Researcher: A tryptophan sits on a helix at this site, near a set of hydrophobic strand residues. The target is an NYN domain-containing protein from a Thermoleophilia bacterium, possibly just one domain of it.

Target sequence: MLLHVIIDGRNVMRSRWPNVGERELVEAVARWSAAHARTPIVAVVFDGTYEGDGPGMYEHDERTVVVATKGEIADDVIAREVEELRAELEPVIVATSDRELRARVEAHGAKVIGGGSFLQTVIPDTQRS

Starting 88-residue minibinder, our first baseline: DEDLYPKLSSFASYLEDYDVLIFKDDDDDDDEDSFTVFIFIRARVGGVITAELFEEKVNDEESLDEFLEEIREVIEEIKKKQEEERNQ

Computed backbone of the complex, before any changes:
């Protein structure tokens, strides 16, 4: 049993001004995950593209994957992944400030952390102490 | 919440021998004076993996301290079981 963290990429990027970049977010969460022994397993989900590249699955490292969705919005992909993981009783945290997505994933037993709080965890903003 | 981060950091040091993650969430603010703490603990006791995600909504230093003490008690129970496994 491992902790899974699924990130609503565009929503989380917009939780800080100026907005966090796509690569900046992915690199930060990967460093954060790698600082721990075996968990979390991370997926960052974007609508349609990642770094200008089209739909696909982009393995950043052994614990972090980026998903650029094809023909679906990120919310639907996230909710389906949560449902699959929760059916196997794996613990899941979703990072998003979208209230509709929160309700969808909580219905399957995932926990939710808001985008700003999640960014503070993985990219601490020391100027906001 | 920034007043409480040092306590969370200090508590993480107490747990360094375990796979432990600590999250703090204050973005869902139905109650502006409170925040939610998630603590994930993963440990092996003999051949069995114990893993659990704890969640508590806290609104001050005292309620955070009470939650962290509950988690400390969980860790102490795991430590006792690990010692028992080694003594068999």
């Amino acid at each position: 049993m491992l902790l899974h963290v699924i990130i609503d990429g565009r929503n989380v990027m917009r939780s800080r001004w100026p907005n966090v970049g796509e690569r900046e977010l992915v690199e930060a969460v990967a460093r954060w995950s790698a600082a721990h022994a075996r968990t979390p397993i991370v997926a960052v989900v974007f609508d349609g593209t990642y770094e200008g590249d089209g739909p696909g699955m982009y393995e950043h490292d052994e614990r972090t994957v980026v998903v650029a969705t094809k023909g679906e919005i990120a919310d639907d992909v996230i909710a389906r992944e949560v449902e699959e993981l929760r059916a196997e009783l794996e613990p899941v945290i979703v990072a998003t400030s979208d209230r509709e997505l929160r309700a969808r994933v909580e219905a399957h037993g995932a926990k939710v952390i808001g985008g700003g709080s999640f960014l503070q965890t993985v990219i601490p903003d020391t100027q906001r102490s | 919440d920034e007043d409480l981060y040092p306590k969370l950091s200090s508590f993480a040091s107490y747990l360094e021998d375990y796979d432990v993650l600590i999250f703090k969430d204050d973005d869902d603010d139905d109650d502006e004076d409170s925040f939610t703490v998630f603590i994930f603990i993963r440990a092996r006791v003999g051949g069995v993996i114990t893993a659990e995600l704890f969640e508590e909504k806290v609104n001050d230093e005292e309620s955070l301290d009470e939650f962290l003490e509950e988690i400390r008690e969980v860790i102490e129970e795991i430590k006792k079981k690990q010692e028992e496994e080694r003594n068999q």

How do they meet?

Modeller: Every structure and binding outcome here is a computer prediction, not a measurement. The binder lays its strands against that tryptophan, W32, and the target's L3, P91, I93 and I113. An acidic binder loop reaches the target's G114 to S117.

Researcher: Would you expect the binder substitutions F23K/D28E to loosen its hold?

Modeller: Yes, the predicted hold is far looser, with no reliable pose. On the first strand, F23 lay against the target's L3, W32, I93 and I113, while loop residue D28 paired with target R102. Burying lysine's charge among hydrophobic groups is the likelier problem, though neither substitution is isolated.

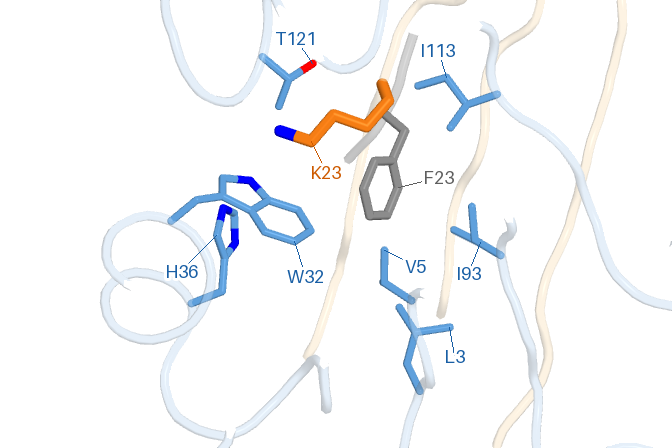
F23K near target L3, W32, I93 and I113, with the old side chain gray, the new one orange and target residues blue. Only one of the repeated predictions is pictured each time, with dashes for its possible hydrogen bonds; the text follows the consensus of the predictions, so the two can differ.

Researcher: Is L21V a gain, a loss or neutral for binding?

Modeller: A predicted gain, and it becomes the baseline. This first-strand position keeps the target's W32, H36 and T39 and trades P40 for L3, while binder F23 shifts from target L3 to F118. Valine is compact and favors strands, which may seat the sheet better.

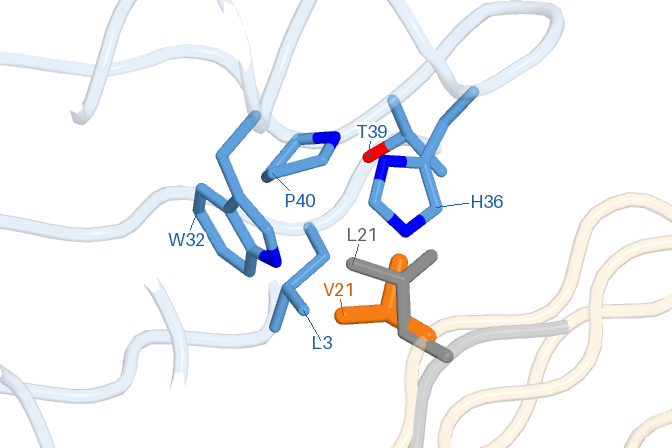
L21V with target L3, W32, H36, T39 and P40.

Researcher: Briefly, how does R42E/E55L change binding?

Modeller: It severely erodes predicted binding, leaving no trustworthy pose. R42, on the second strand, hydrogen-bonded to the target's M1 backbone and touched L2. E55, on the third, formed a salt bridge with target K111. Glutamate cannot donate that hydrogen bond and leucine cannot pair charges, so either could be responsible.

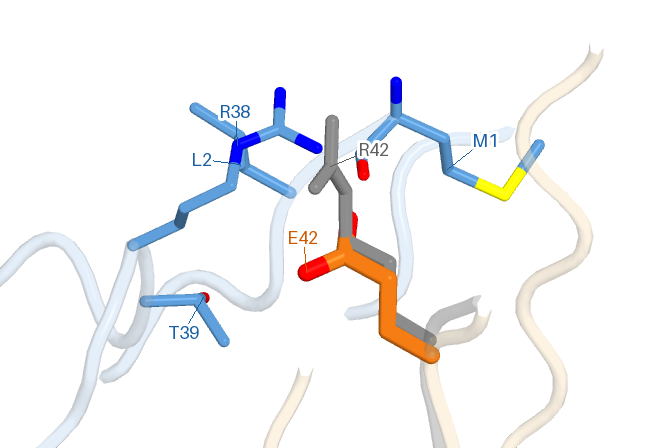
R42E with target M1, L2, R38 and T39.

Researcher: What is the expected outcome of L4V/F38L?

Modeller: Probably unchanged binding, so the baseline stays. Position 4, in the first helix, has no stable target contact. On the second strand, leucine 38 keeps the target's K111 but loses I93, suggesting that the ring is dispensable.

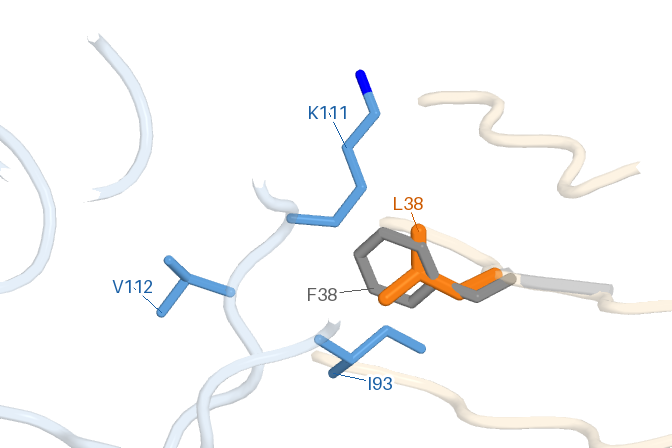
F38L with target I93, K111 and V112.

Researcher: Would I75V loosen the hold?

Modeller: No, the modelled hold is about the same, and it is not kept. Neither side chain at this second-helix position steadily touches the target.

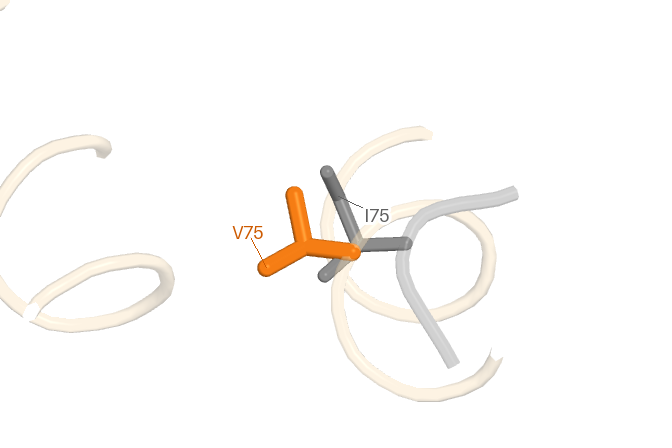
I75V, with no target residue close enough to draw.

Researcher: How would you label D19A/F40Y?

Modeller: A large predicted loss. Loop residue D19 gives up its hydrogen bond to the target's R38 backbone. On the second strand, tyrosine 40 keeps target L3, T39 and P91, loses L2 and bonds to the M1 backbone. Binder D27 also loses its bonds to target S117. The added hydroxyl may displace the sheet, but the alanine could matter too.

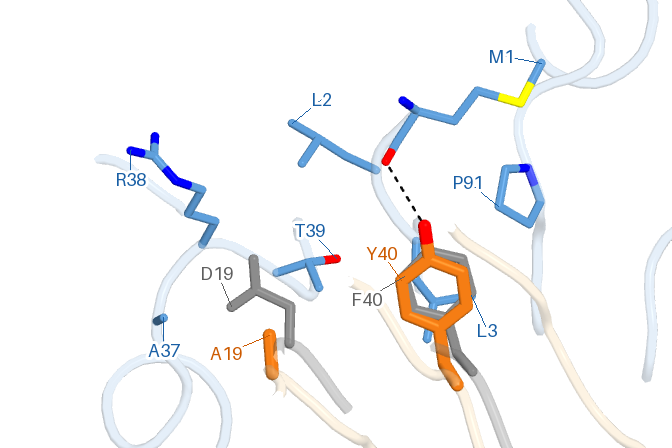
D19A/F40Y with target M1, L2, L3, A37, R38, T39 and P91.

Researcher: What does F23K/R42P do to binding?

Modeller: Predicted binding collapses, and no dependable pose emerges. Lysine again replaces a ring surrounded by hydrophobic target residues. Proline removes the arginine that reached target M1 and lacks the backbone NH used in strand pairing. Either could be enough.

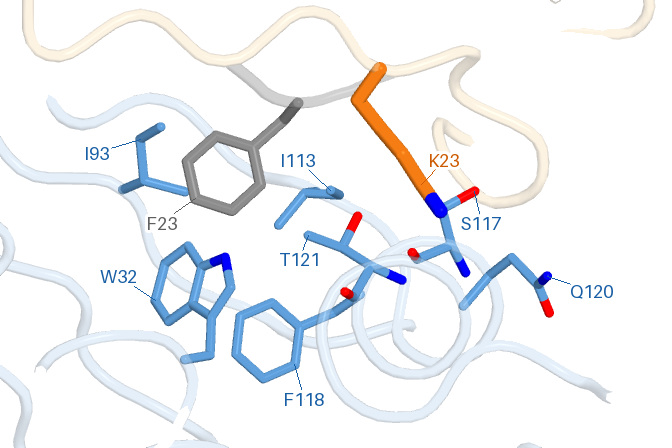
F23K laid onto the earlier design's pose, near target W32, I93, I113 and F118.

Researcher: What do you expect from D25S?

Modeller: Probably much the same binding, so it is set aside. This first-strand residue still touches target I113 but drops its hydrogen bonds to G114 and S117. Binder D27 loses its bonds to target G116 and S117 too. The contacts do not explain why this costs so little.

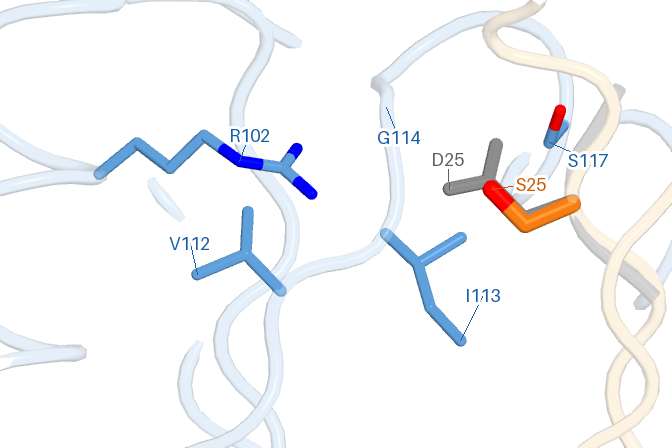
D25S with target R102, I113, G114 and S117.

Researcher: Should D25V/L53F loosen the hold?

Modeller: Yes, greatly, in the prediction. Valine 25 touches target I113 and S117 without hydrogen bonds, and D27 loses bonds too, but similar losses were tolerated with serine. On the third strand, phenylalanine 53 keeps target I93 and exchanges P91 for K111. The ring may be too bulky, or valine may suit its polar surroundings poorly.

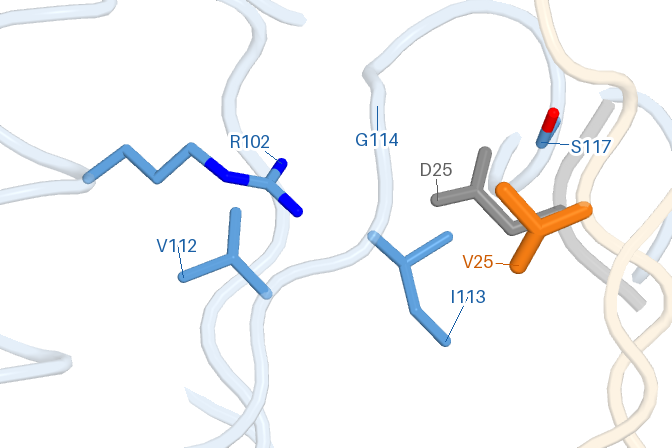
D25V with target R102, I113, G114 and S117.

Researcher: Gain, loss or neutral for F23Y/D25S?

Modeller: A heavy predicted loss, without a credible pose. D25S alone was neutral, which points to the tyrosine. Its hydroxyl probably fits badly among the target's W32, I93 and I113, where phenylalanine sat.

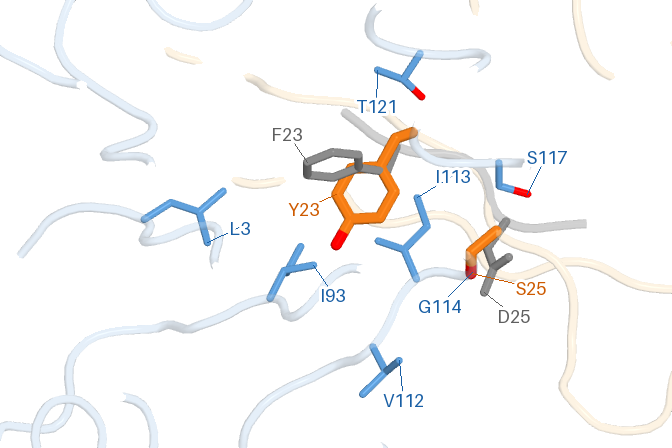
F23Y/D25S laid onto the earlier design's pose, near target L3, I93, I113 and S117.

Researcher: How does R42E/L53V affect binding?

Modeller: It sharply weakens modelled binding. Glutamate 42 turns a like-charge encounter with target R38 into a salt bridge, but loses M1 and L2. Valine 53 only grazes the target, where leucine rested on P91 and I93. The new charge pair apparently cannot make up for those losses.

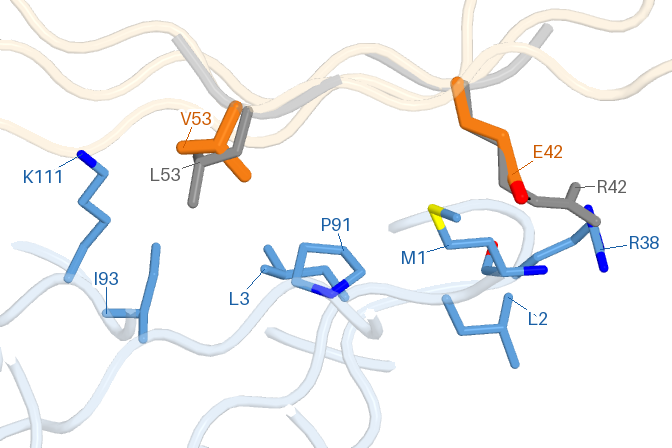
R42E/L53V with target M1, L2, R38, P91 and I93.

Researcher: What is the likely result of E2K/A51Q?

Modeller: Probably diminished binding. Position 2, in the first helix, makes no lasting target contact, and third-strand position 51 touches target M1 as either alanine or glutamine. The contacts leave this decline unexplained.

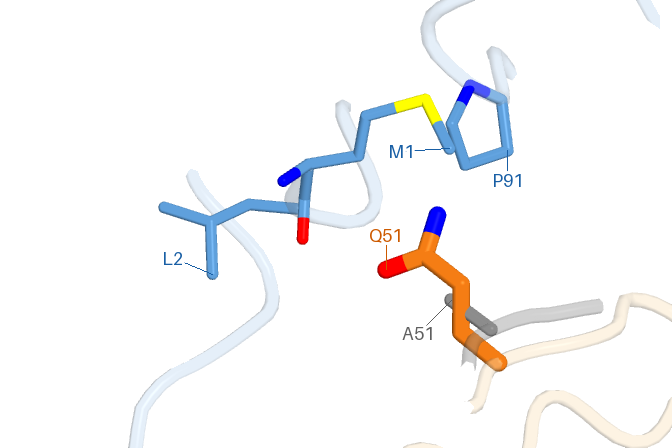
A51Q with target M1, L2 and P91.

Researcher: Would you expect D30E/F38I to loosen the hold?

Modeller: No, the computed hold hardly changes, and the baseline stands. Loop position 30 has no steady partner. Isoleucine 38 merely brushes target I93, K111 and V112, and binder L53 loses target I93. Again, close packing at 38 seems optional.

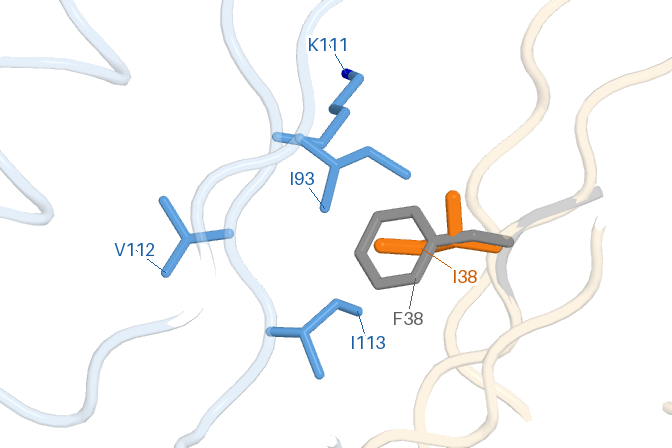
F38I with target I93, K111, V112 and I113.

Researcher: How do you classify F40M/L53N?

Modeller: As a large predicted loss, with no convincing pose. Binder F40 and L53 together covered the target's L2, L3, T39, P91 and I93. A flexible methionine and a short, polar asparagine probably cover that largely hydrophobic surface poorly, though their shares cannot be separated.

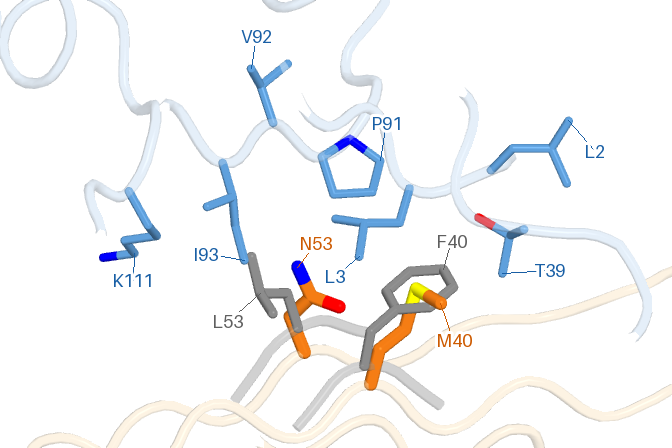
F40M/L53N laid onto the earlier design's pose, near target L3, T39, P91 and I93.

Researcher: How does D19Y/D26Q alter binding?

Modeller: It erodes predicted binding. Tyrosine 19 leans on target A37 instead of bonding to the R38 backbone. In the acidic loop, glutamine 26 keeps its backbone bond to target S117 but loses the side-chain one, and D27 loses contacts along target G114 to S117. Both loops seem less well anchored.

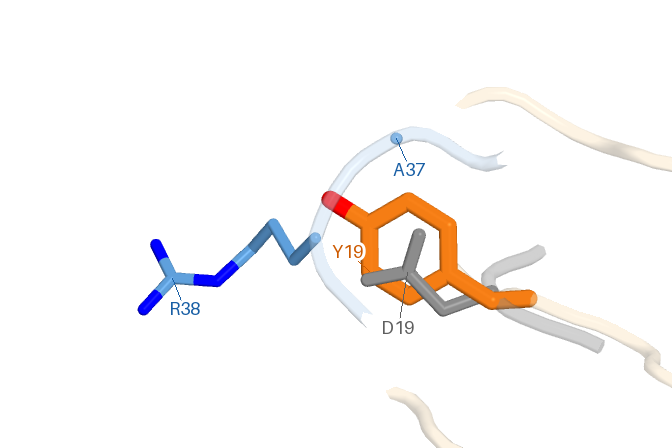
D19Y with target A37 and R38.

Researcher: What outcome do you expect for F23L/D27E?

Modeller: Probably much improved binding, and both substitutions join the baseline. Leucine 23 keeps the target's W32, I93, I113, F118 and T121, so a ring is not required. The longer glutamate 27 retains bonds to the target's G116 and S117 backbone and now reaches S97. An acid suits the exposed NH groups at the start of that helix, but the credit belongs to the pair.

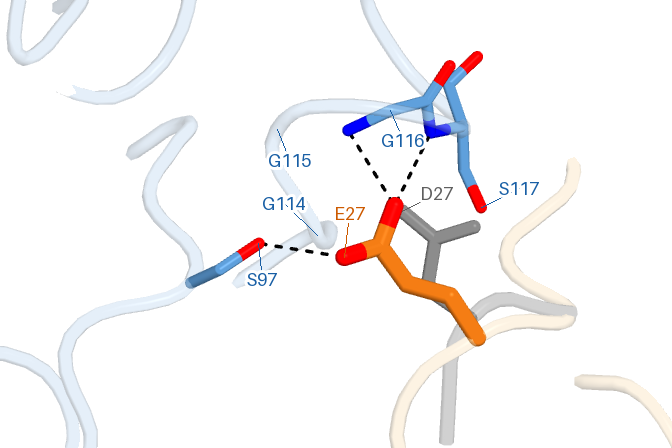
D27E with target S97, G114, G115, G116 and S117.

Researcher: Would V20P/K24V loosen the hold?

Modeller: No, it tightens the predicted hold, and both are kept. Loop position 20 and first-strand position 24 scarcely touch the target before or after. Binder D19, however, trades bonds to the target's A37 and R38 backbone for a salt bridge with R38. Proline may stiffen the loop and valine steady the strand, so the benefit is probably indirect.

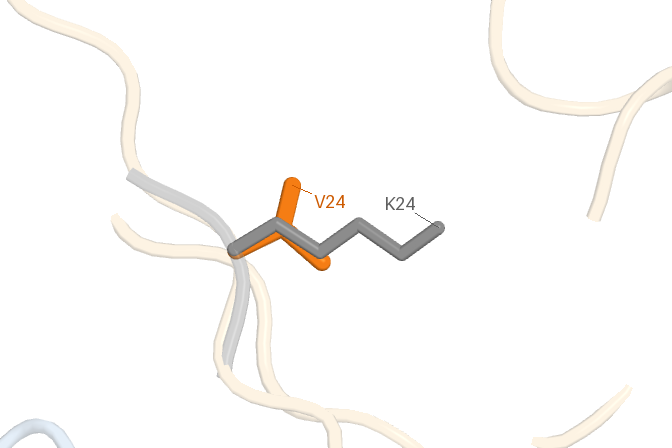
K24V, with no target residue near enough to show.

Researcher: Which design comes out best overall?

Modeller: The one carrying V20P/L21V/F23L/K24V/D27E. It has a confidently modelled interface and is predicted to bind far better than the start.

Final sequence: DEDLYPKLSSFASYLEDYDPVILVDDEDDDDEDSFTVFIFIRARVGGVITAELFEEKVNDEESLDEFLEEIREVIEEIKKKQEEERNQ

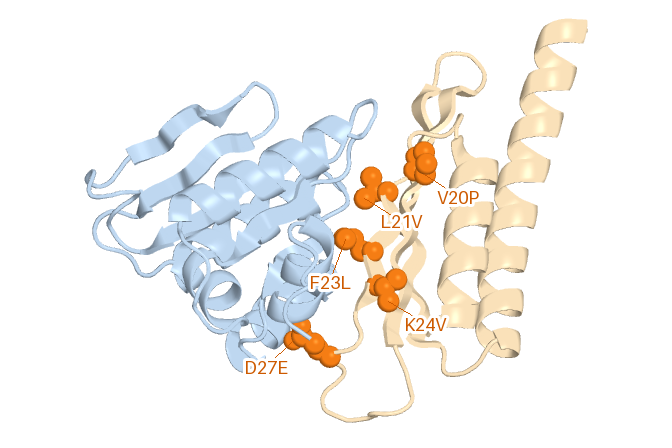
The final complex, with the target pale blue, the binder pale orange and side chains differing from the start as orange spheres.

Researcher: What does this target want from a binder?

Modeller: The predictions favor a hydrophobic sheet with polar anchors around it. Binder V21 and L23 meet the target's W32, while F40 and L53 cover its L3, P91 and I93. At the rim, they favor binder E27 against the target's S97, G116 and S117, with D26 also bonding to S117. They also favor keeping binder D19 by target R38, binder R42 by target M1, and binder E55 by target K111. Position 38 accepts smaller hydrophobic residues, and 25 accepts serine.

They disfavor charge or a hydroxyl at binder position 23. Designs replacing F40, R42 or L53 are all predicted to bind far worse, so those residues are best retained, although that evidence comes entirely from paired substitutions.